# Exploring a minibinder against a Bacteroides glycosyltransferase

The binder covers a patch of loops and helices on a Bacteroides glycosyltransferase, where aromatic side chains and methionines mingle with lysines and exposed backbone. Structures and binding outcomes here are all computed, and none has been measured in the lab.

Target sequence, possibly one domain of the enzyme: MANNLKLLIDSAKILQNNSVQVLIYGDGEDRAFLEHYCEEQQITNVKFKAKWTSPEYVPYILSKADVNALNYSTNFGKYGGSMNKMFLGLASGKPLCCNVGMPYSIILEEGVGIDCKLTDPQDYAAAILSLKNLPSDEYQTICNKAKKAAEKYDYAKLCVKFKDVCNL

Starting binder, 75 residues: SIIEEVKRRLEEVGDDIEKLREEAARIILELVKKMSKEELIEFLDELEEELKKLLDKEKVRIVMQLMYYFIGDLQ

Co-folded model of the target and the binder:
Amino acid sequence: MANNLKLLIDSAKILQNNSVQVLIYGDGEDRAFLEHYCEEQQITNVKFKAKWTSPEYVPYILSKADVNALNYSTNFGKYGGSMNKMFLGLASGKPLCCNVGMPYSIILEEGVGIDCKLTDPQDYAAAILSLKNLPSDEYQTICNKAKKAAEKYDYAKLCVKFKDVCNL
Amino acid sequence: SIIEEVKRRLEEVGDDIEKLREEAARIILELVKKMSKEELIEFLDELEEELKKLLDKEKVRIVMQLMYYFIGDLQ
Repeated sequence: MANNLKLLIDSAKILQNNSVQVLIYGDGEDRAFLEHYCEEQQITNVKFKAKWTSPEYVPYILSKADVNALNYSTNFGKYGGSMNKMFLGLASGKPLCCNVGMPYSIILEEGVGIDCKLTDPQDYAAAILSLKNLPSDEYQTICNKAKKAAEKYDYAKLCVKFKDVCNL
Repeated sequence: SIIEEVKRRLEEVGDDIEKLREEAARIILELVKKMSKEELIEFLDELEEELKKLLDKEKVRIVMQLMYYFIGDLQ
């Protein structure tokens, strides 16, 4: 998670002249380094928001974005996914951009965004722009698909259903 | 072996897709208790290739999709 934020930040540098703002929530051990990195590189379109956000506010925050990014660790490749993050992303009702290229990708299967291996900031920037610049009706179609798909991947319900089997 | 037991459990479900999803979820949650993340990654690579020989394409997709997405939720 944290080691992929630099890739997203480098992508944001490419996007500075395209009216794209990247909002980063949370606190990680790399946050201070990344804030300093943005200052050094004169990256002005990245905003580091609250270090801690109540879980009940996460859906609201995600619903205010134009595109939500799912930044998984590329060190694990196709094994870097998260069902919980996938559900939250879908429930936001916004297009999703994932940097992994998941096998059997839920994003691609449901038609709700881009999911491909993105290791170059230019490719990542292009992926984000393609979603931001979608014609309004195509954008809204993706949003509707995301909301509908969220019901299939409700991670909290799935975990509760199987909790007793695994003594979780 | 663990992989042979997993293969047997998934095959015995039959054609009910919802039961297949449920059994796959039970299996991956059990496996995370027995294996490190690195061991599980190697196991899932082998399992995918074995299931392609055993199950039709749709069943392989359902099982492996769920398992790949659960790994990221491991501690």

The binder meets the target with its second, third and fourth helices. Each step mutates the binder and compares it with the parent sequence, the best design up to that point.

## Step 1: isoleucine 41 to glutamate, aspartate 45 to lysine, glutamine 65 to leucine

Keep or toss, binding-wise?

Result: Toss; predicted binding worsens.

On the binder's third helix, Ile41 rests against the target's Phe76 and Tyr79, whereas glutamate only grazes Tyr79. Lys45 gives up aspartate's salt bridge to target Lys78 and hydrogen bond to Tyr79. On the fourth helix, Leu65 still contacts target Tyr104 and Ile106 but cannot make glutamine's hydrogen bonds. Any of these losses could contribute.

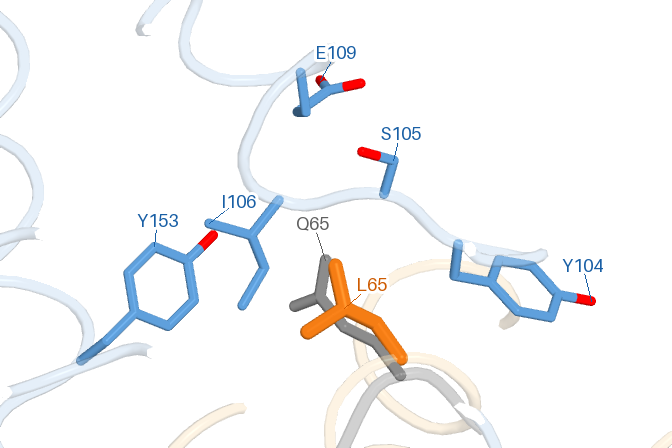
Glutamine 65 to leucine near target Tyr104, Ile106 and Glu109, with the old side chain gray, the new one orange and target residues blue. Dashes in these pictures mark polar contacts in a single prediction; the text counts only contacts that most of the models share.

## Step 2: glutamate 48 to aspartate, phenylalanine 70 to tryptophan

I'm curious: does this pair hold the target more firmly than the parent sequence does?

Result: Yes, more firmly, by prediction. Both mutations carry forward.

The shorter Asp48, on the third helix, loses the salt bridge to target Lys78 but keeps its hydrogen bond to Tyr104. On the fourth, Trp70 stays against target Met83 and trades Tyr155 for Leu158 and Phe162. The larger ring plausibly suits this hydrophobic patch, though neither mutation is tested alone.

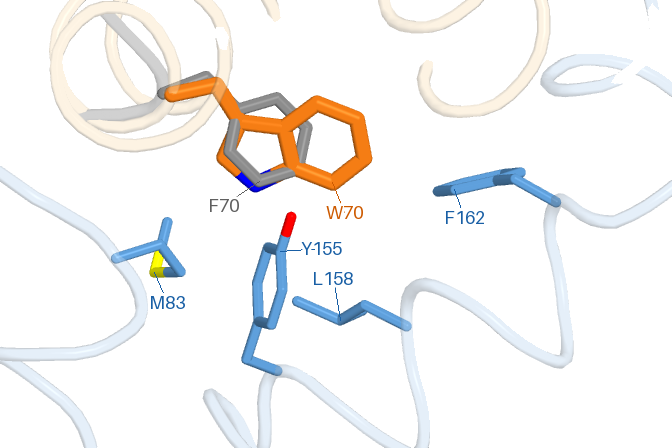
Phenylalanine 70 to tryptophan beside target Met83, Tyr155, Leu158 and Phe162.

## Step 3: glutamine 65 to alanine, leucine 66 to proline

Should I worry that these mutations might wreck binding?

Result: No, they are expected to enhance it. Both join the parent sequence.

Ala65 sheds glutamine's hydrogen bonds and touches only Tyr104 on the target. Pro66 meets target Tyr153, where leucine had no lasting contact, and the binder's Ala25 gains Tyr155. Proline usually strains a helix, but compact side chains here may let the binder settle differently.

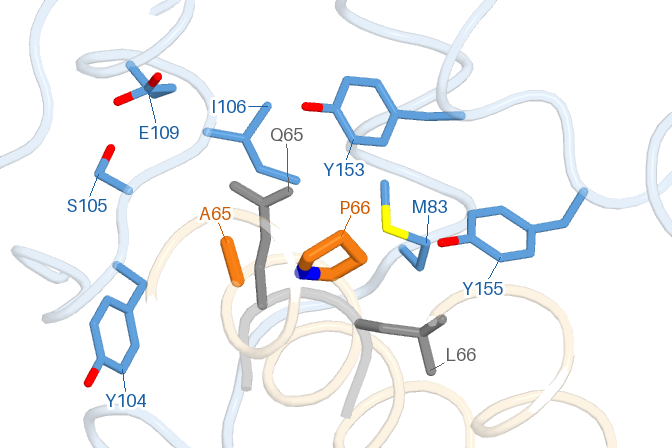
Glutamine 65 to alanine and leucine 66 to proline, near target Tyr104, Ile106 and Tyr153.

## Step 4: arginine 21 to glutamine, leucine 29 to asparagine

So if I introduce these two, does binding go down?

Result: Yes, it drops sharply in the prediction. The parent sequence stands.

Both sit on the second helix. Gln21 removes a positive charge from beside target Lys152 and hydrogen-bonds to Lys161, which looks favorable. But polar Asn29 abandons leucine's contacts with target Tyr155, Cys159 and Phe162, and that lost hydrophobic packing is the likelier cost.

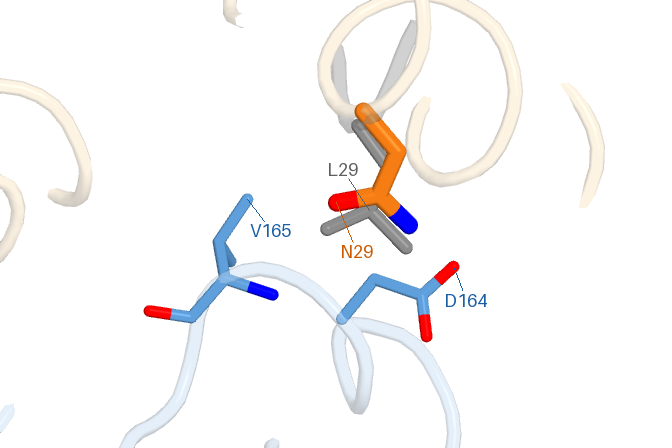
Leucine 29 to asparagine with target Asp164 and Val165, the old binder overlaid on the new pose.

## Step 5: aspartate 48 to methionine, methionine 64 to tyrosine

For binding, is this pair one to keep or toss?

Result: Toss; predicted binding is far worse.

In the parent sequence both residues lie against the target's Tyr104, with Asp48 hydrogen-bonding to it. Methionine cannot readily replace that bond, and a tyrosine at 64 may crowd the ring. The variant has no reliable pose, so both explanations are guesses.

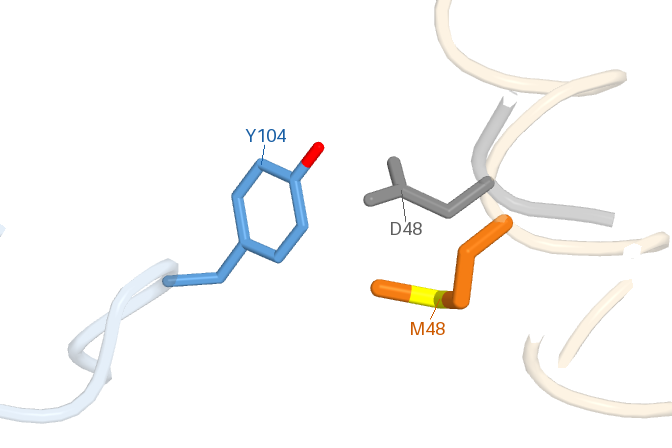
Aspartate 48 to methionine beside target Tyr104, overlaid on the earlier pose.

## Step 6: isoleucine 28 to valine, alanine 65 to glutamate

Do these changes leave the target more firmly bound?

Result: No, much less firmly, as modelled. Neither is kept.

Val28 loses isoleucine's faint touch on target Tyr155. Glu65 adds contact with target Ile106 and a hydrogen bond to Tyr153, but brings its negative charge close to Glu109. The pose shifts, and the binder's Glu22 loses its salt bridge to target Lys161. Charge repulsion is a plausible trigger.

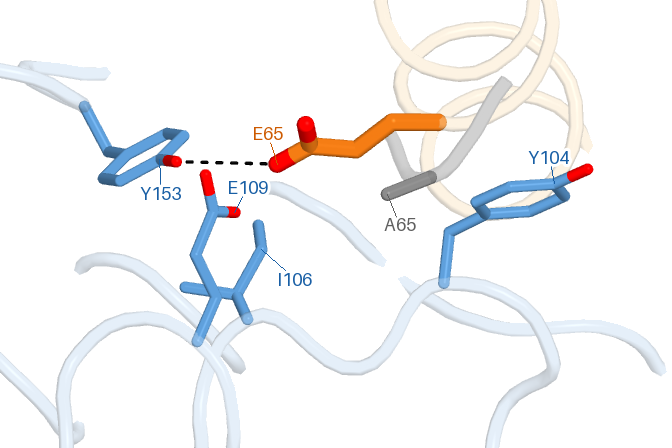
Alanine 65 to glutamate among target Tyr104, Ile106, Glu109 and Tyr153.

## Step 7: isoleucine 41 to lysine, glycine 72 to serine

I'm worried this pair might ruin binding. Should I be?

Result: Yes, binding is predicted to worsen greatly, so both are dropped.

No convincing pose emerges. In the parent sequence, Ile41 leans on target Tyr79, while Gly72 skims the target loop from Tyr79 to Gly81. Lysine may be too polar for the former spot, and even serine may be too large for the latter.

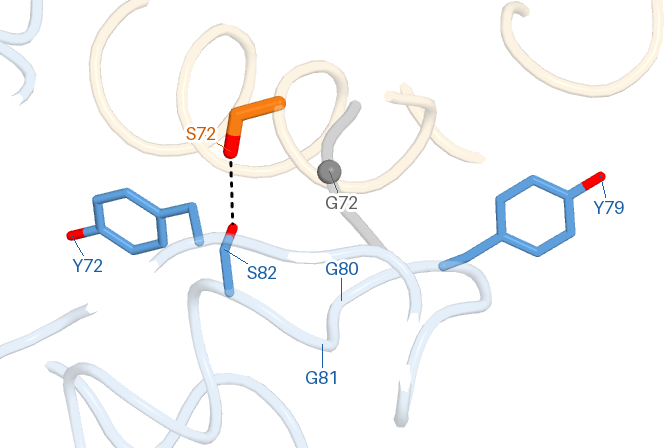
Glycine 72 to serine beside target Tyr79, Gly80, Gly81 and Ser82.

## Step 8: glutamate 42 to lysine, leucine 44 to valine, arginine 61 to methionine

If I make these three mutations, does binding fall?

Result: No, predicted binding goes up. All three enter the parent sequence.

Positions 42 and 44 have no stable target contact before or after. On the fourth helix, Met61 replaces arginine's salt bridge to target Glu109 with packing against Ser105 and Glu109, while keeping Tyr104. The binder's Ala65 gains target Ile106 and its Tyr68 regains Pro103, though Pro66 leaves Tyr153. A snugger fit along this loop may explain the gain, but the other two mutations could help indirectly.

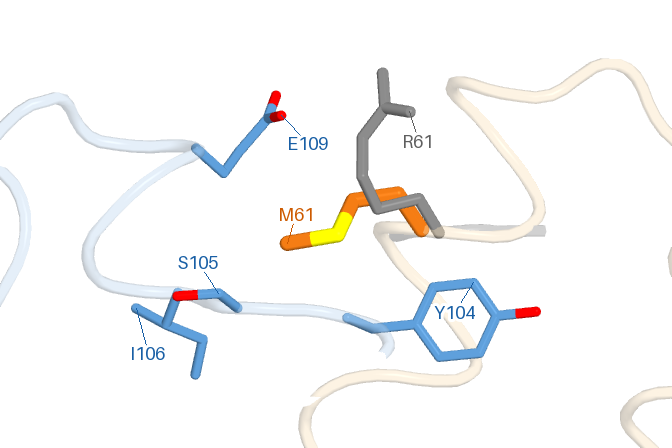
Arginine 61 to methionine against target Tyr104, Ser105, Ile106 and Glu109.

## Step 9: glutamate 22 to asparagine, lysine 33 to histidine, aspartate 73 to histidine

Do we keep this trio or toss it?

Result: Toss; computed binding falls steeply.

The variant cannot be placed with confidence. Neutral Asn22 cannot sustain glutamate's salt bridge to target Lys161, and Lys33 has no regular contact to lose. Asp73, near the binder's end, hydrogen-bonds to target Ser82 and Asn84 and to the backbone of Met83 and Asn84, an arrangement a bulky histidine probably cannot copy.

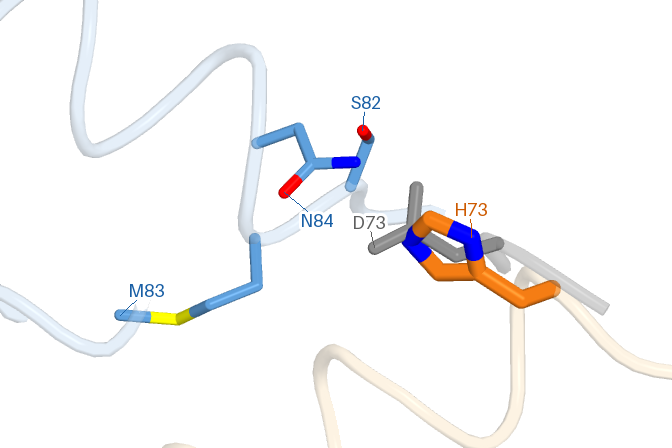
Aspartate 73 to histidine beside target Ser82, Met83 and Asn84.

## Step 10: leucine 29 to arginine, tryptophan 70 to tyrosine, aspartate 73 to glutamate

I wonder, does this set grip the target more tightly than the parent sequence?

Result: No, the predicted grip is far weaker, and the set is discarded.

There is no trustworthy pose to inspect. Arg29 brings charge to a hydrophobic site, Tyr70 shrinks the ring that now contacts target Met83 and Tyr155, and Glu73 keeps aspartate's charge but may overreach its partners. Their effects cannot be separated.

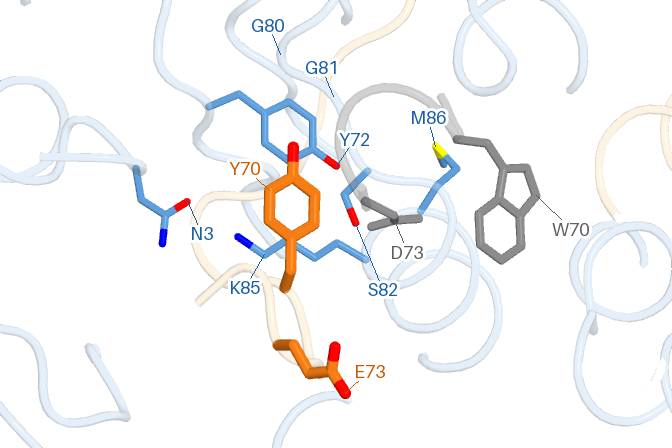
Aspartate 73 to glutamate and tryptophan 70 to tyrosine near target Gly81, Ser82 and Met86, overlaid on the earlier pose.

## Step 11: tryptophan 70 to methionine, aspartate 73 to histidine

Is there reason to fear for binding here?

Result: Yes, it is expected to suffer badly. The parent sequence stays.

Met70 loses tryptophan's hold on target Met83 and Tyr155. His73 touches target Asn84 but makes none of aspartate's hydrogen bonds. New contacts elsewhere, including binder Pro66 against target Tyr155, apparently cannot compensate.

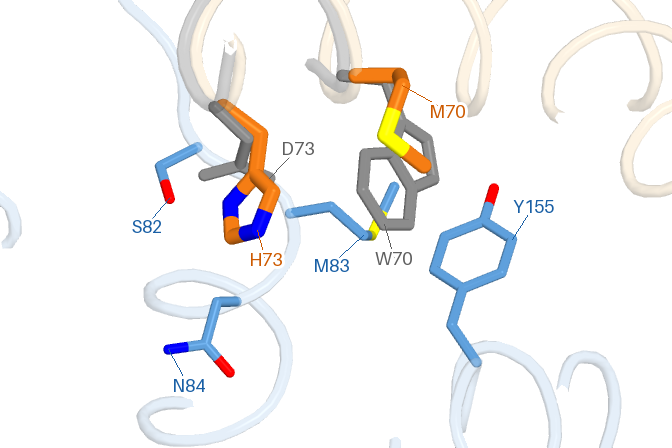
Aspartate 73 to histidine and tryptophan 70 to methionine, with target Ser82, Met83, Asn84 and Tyr155.

## Step 12: methionine 61 to arginine, alanine 65 to methionine, aspartate 73 to serine

So does binding go down with these three?

Result: Yes, the prediction shows a large drop. None carries forward.

The pose is too uncertain to read. Arg61 appeared in earlier parent sequences, so it seems unlikely to be the whole cause. Met65 may overfill alanine's space against target Tyr104 and Ile106, while Ser73 lacks the carboxylate that engages the target's Ser82 to Asn84 stretch.

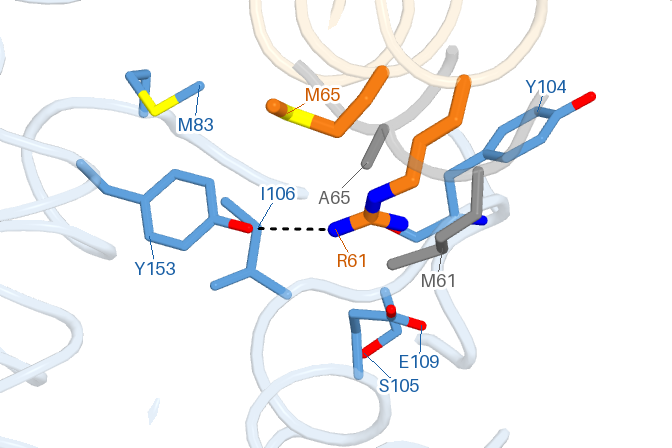
Methionine 61 to arginine and alanine 65 to methionine, near target Tyr104, Ile106 and Glu109.

## Step 13: glutamate 22 to aspartate, valine 32 to alanine

Keep or toss, as far as binding goes?

Result: Toss; modelled binding is much worse.

Asp22 preserves the salt bridge to target Lys161 but swaps Phe162 for Leu158, and the binder's Leu29 slips off target Tyr155. Position 32 has no consistent target contact either way. These modest changes do not explain so large a loss; alanine might weaken the binder's own packing.

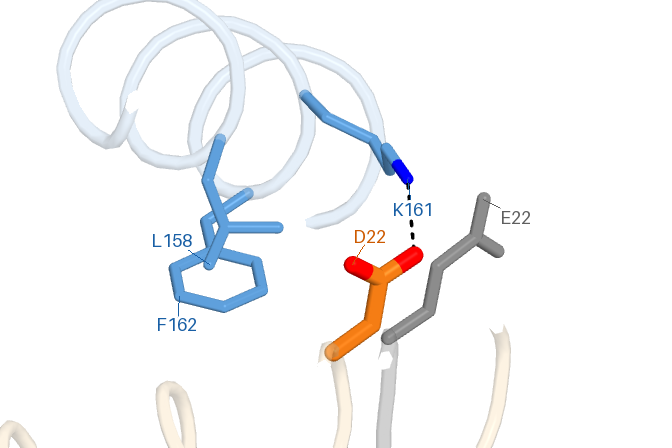
Glutamate 22 to aspartate beside target Leu158, Lys161 and Phe162.

## Step 14: glutamate 22 to arginine, aspartate 45 to glutamate

Is the target held more firmly after these swaps?

Result: No, less firmly, according to the prediction. Both are set aside.

Arg22 retains contact with target Phe162 but cannot pair with positive Lys161. Glu45 keeps its hydrogen bond and packing with target Tyr79, yet loses the salt bridge to Lys78. Giving up these charge pairs probably accounts for the decline.

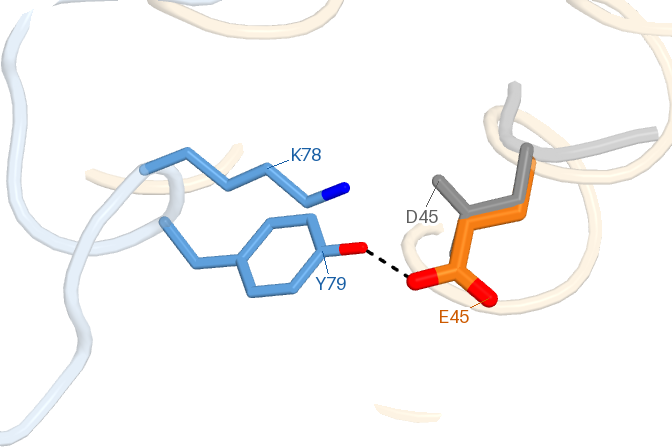
Aspartate 45 to glutamate next to target Lys78 and Tyr79.

## Step 15: lysine 52 to arginine, tyrosine 69 to glutamate

Should I be nervous about what this pair does to binding?

Result: Yes, predicted binding is far poorer, so neither stays.

No dependable pose is found. Lys52 merely brushes target Tyr104, and arginine is a conservative replacement. Tyr69, on the fourth helix, nestles among target Ser82, Met83, Met86, Met102 and Ile106 and hydrogen-bonds to the backbone of Met83 and Ile106. A charge in this largely hydrophobic pocket is the stronger suspect.

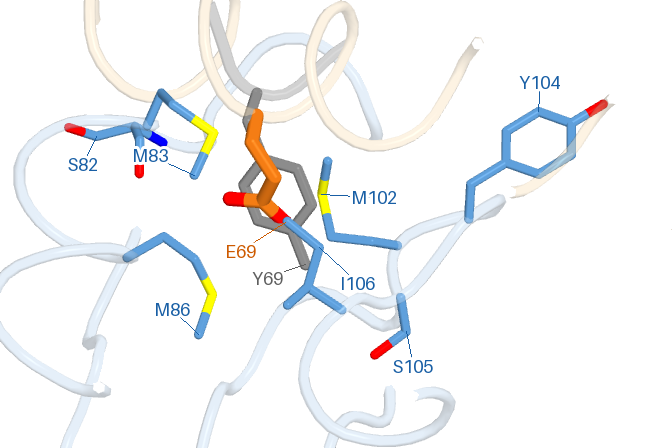
Tyrosine 69 to glutamate among target Met83, Met86, Met102 and Ile106, overlaid on the earlier pose.

## Step 16: aspartate 45 to methionine, lysine 52 to phenylalanine, tyrosine 69 to glutamate

If I bring in this combination, does binding decline?

Result: Yes, it is predicted to plunge. The parent sequence is unchanged.

Again the binder's placement is uncertain. Met45 cannot form aspartate's salt bridge to target Lys78, and Glu69 removes the ring from its pocket. Whatever Phe52 might offer target Tyr104 does not offset the other changes.

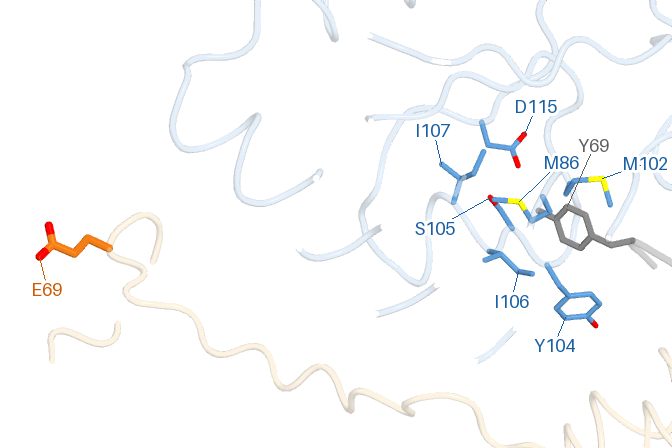
Tyrosine 69 to glutamate near target Met86, Met102 and Ile106, overlaid on the earlier pose.

## Step 17: tryptophan 70 to glutamine, aspartate 73 to asparagine

Are these two worth keeping, or do we toss them?

Result: Toss; expected binding worsens greatly.

This variant also lacks a credible pose. Gln70 offers a polar amide to the target's hydrophobic Met83 and Tyr155. Asn73 keeps aspartate's shape without its charge, which may weaken hydrogen bonding to the target backbone. Either could be responsible.

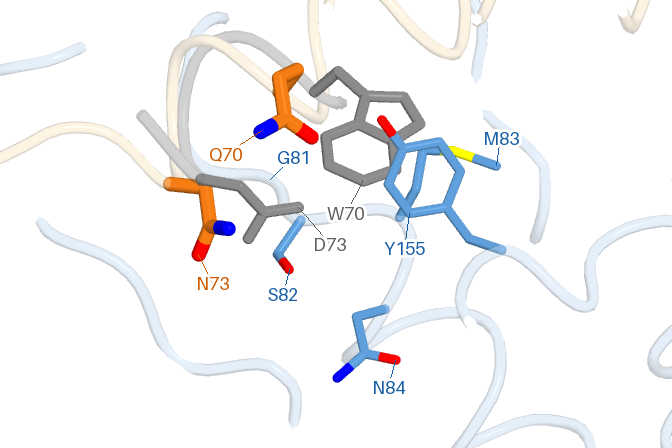
Aspartate 73 to asparagine and tryptophan 70 to glutamine, near target Ser82, Met83, Asn84 and Tyr155.

## Step 18: isoleucine 41 to tyrosine, tyrosine 69 to glutamate

I'd like to know: does this pair bind more firmly than the parent sequence?

Result: No, far less firmly, as computed. Both are left out.

Tyr41 could in principle stack on target Tyr79, where isoleucine sits, but no reliable pose is available to check. Glu69 has now accompanied the same collapse with different partners each time, which points to it without isolating it.

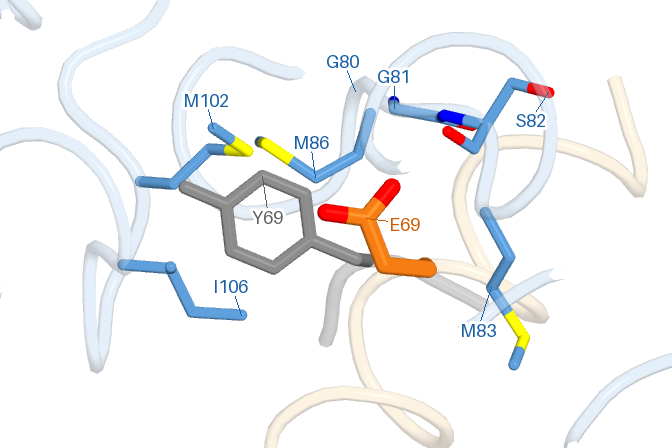
Tyrosine 69 to glutamate beside target Met83, Met86, Met102 and Ile106.

## The best design

The best design comes from step 8 and carries the mutations of steps 2, 3 and 8. It is predicted to bind far better than the start, with a confidently modelled interface.

Final sequence: SIIEEVKRRLEEVGDDIEKLREEAARIILELVKKMSKEELIKFVDELDEELKKLLDKEKVMIVMAPMYYWIGDLQ

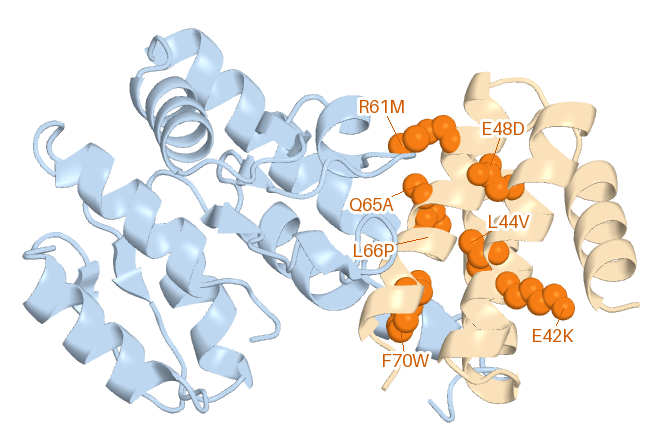
The final complex, with the target pale blue, the binder pale orange and side chains that differ from the start as orange spheres.

## What this target wants

Mutations always came in groups, so each preference is an inference. The predictions favor an interface centered on the binder's fourth helix: tyrosine at 69 in the target's methionine-rich pocket, tryptophan at 70 against target Met83 and Tyr155, and aspartate at 73 bonding to target Ser82 through Asn84. Around the target's Tyr104, they favor binder Asp48, Met61, Met64, Tyr68 and a small alanine at 65, with proline accepted at 66.

On the flanks, the predictions favor hydrophobic binder Leu29 against target Tyr155, Cys159 and Phe162, and binder Ile41 against target Tyr79. Binder Glu22 and Asp45 supply acids for the target's Lys161 and Lys78.

They argue against charged or polar replacements at binder positions 29, 41 and 69, a negative charge at 65 beside target Glu109, and added bulk at Gly72. Even conservative swaps deserve caution at 22, 45 and 73, where every variant with a replacement is predicted to bind less well.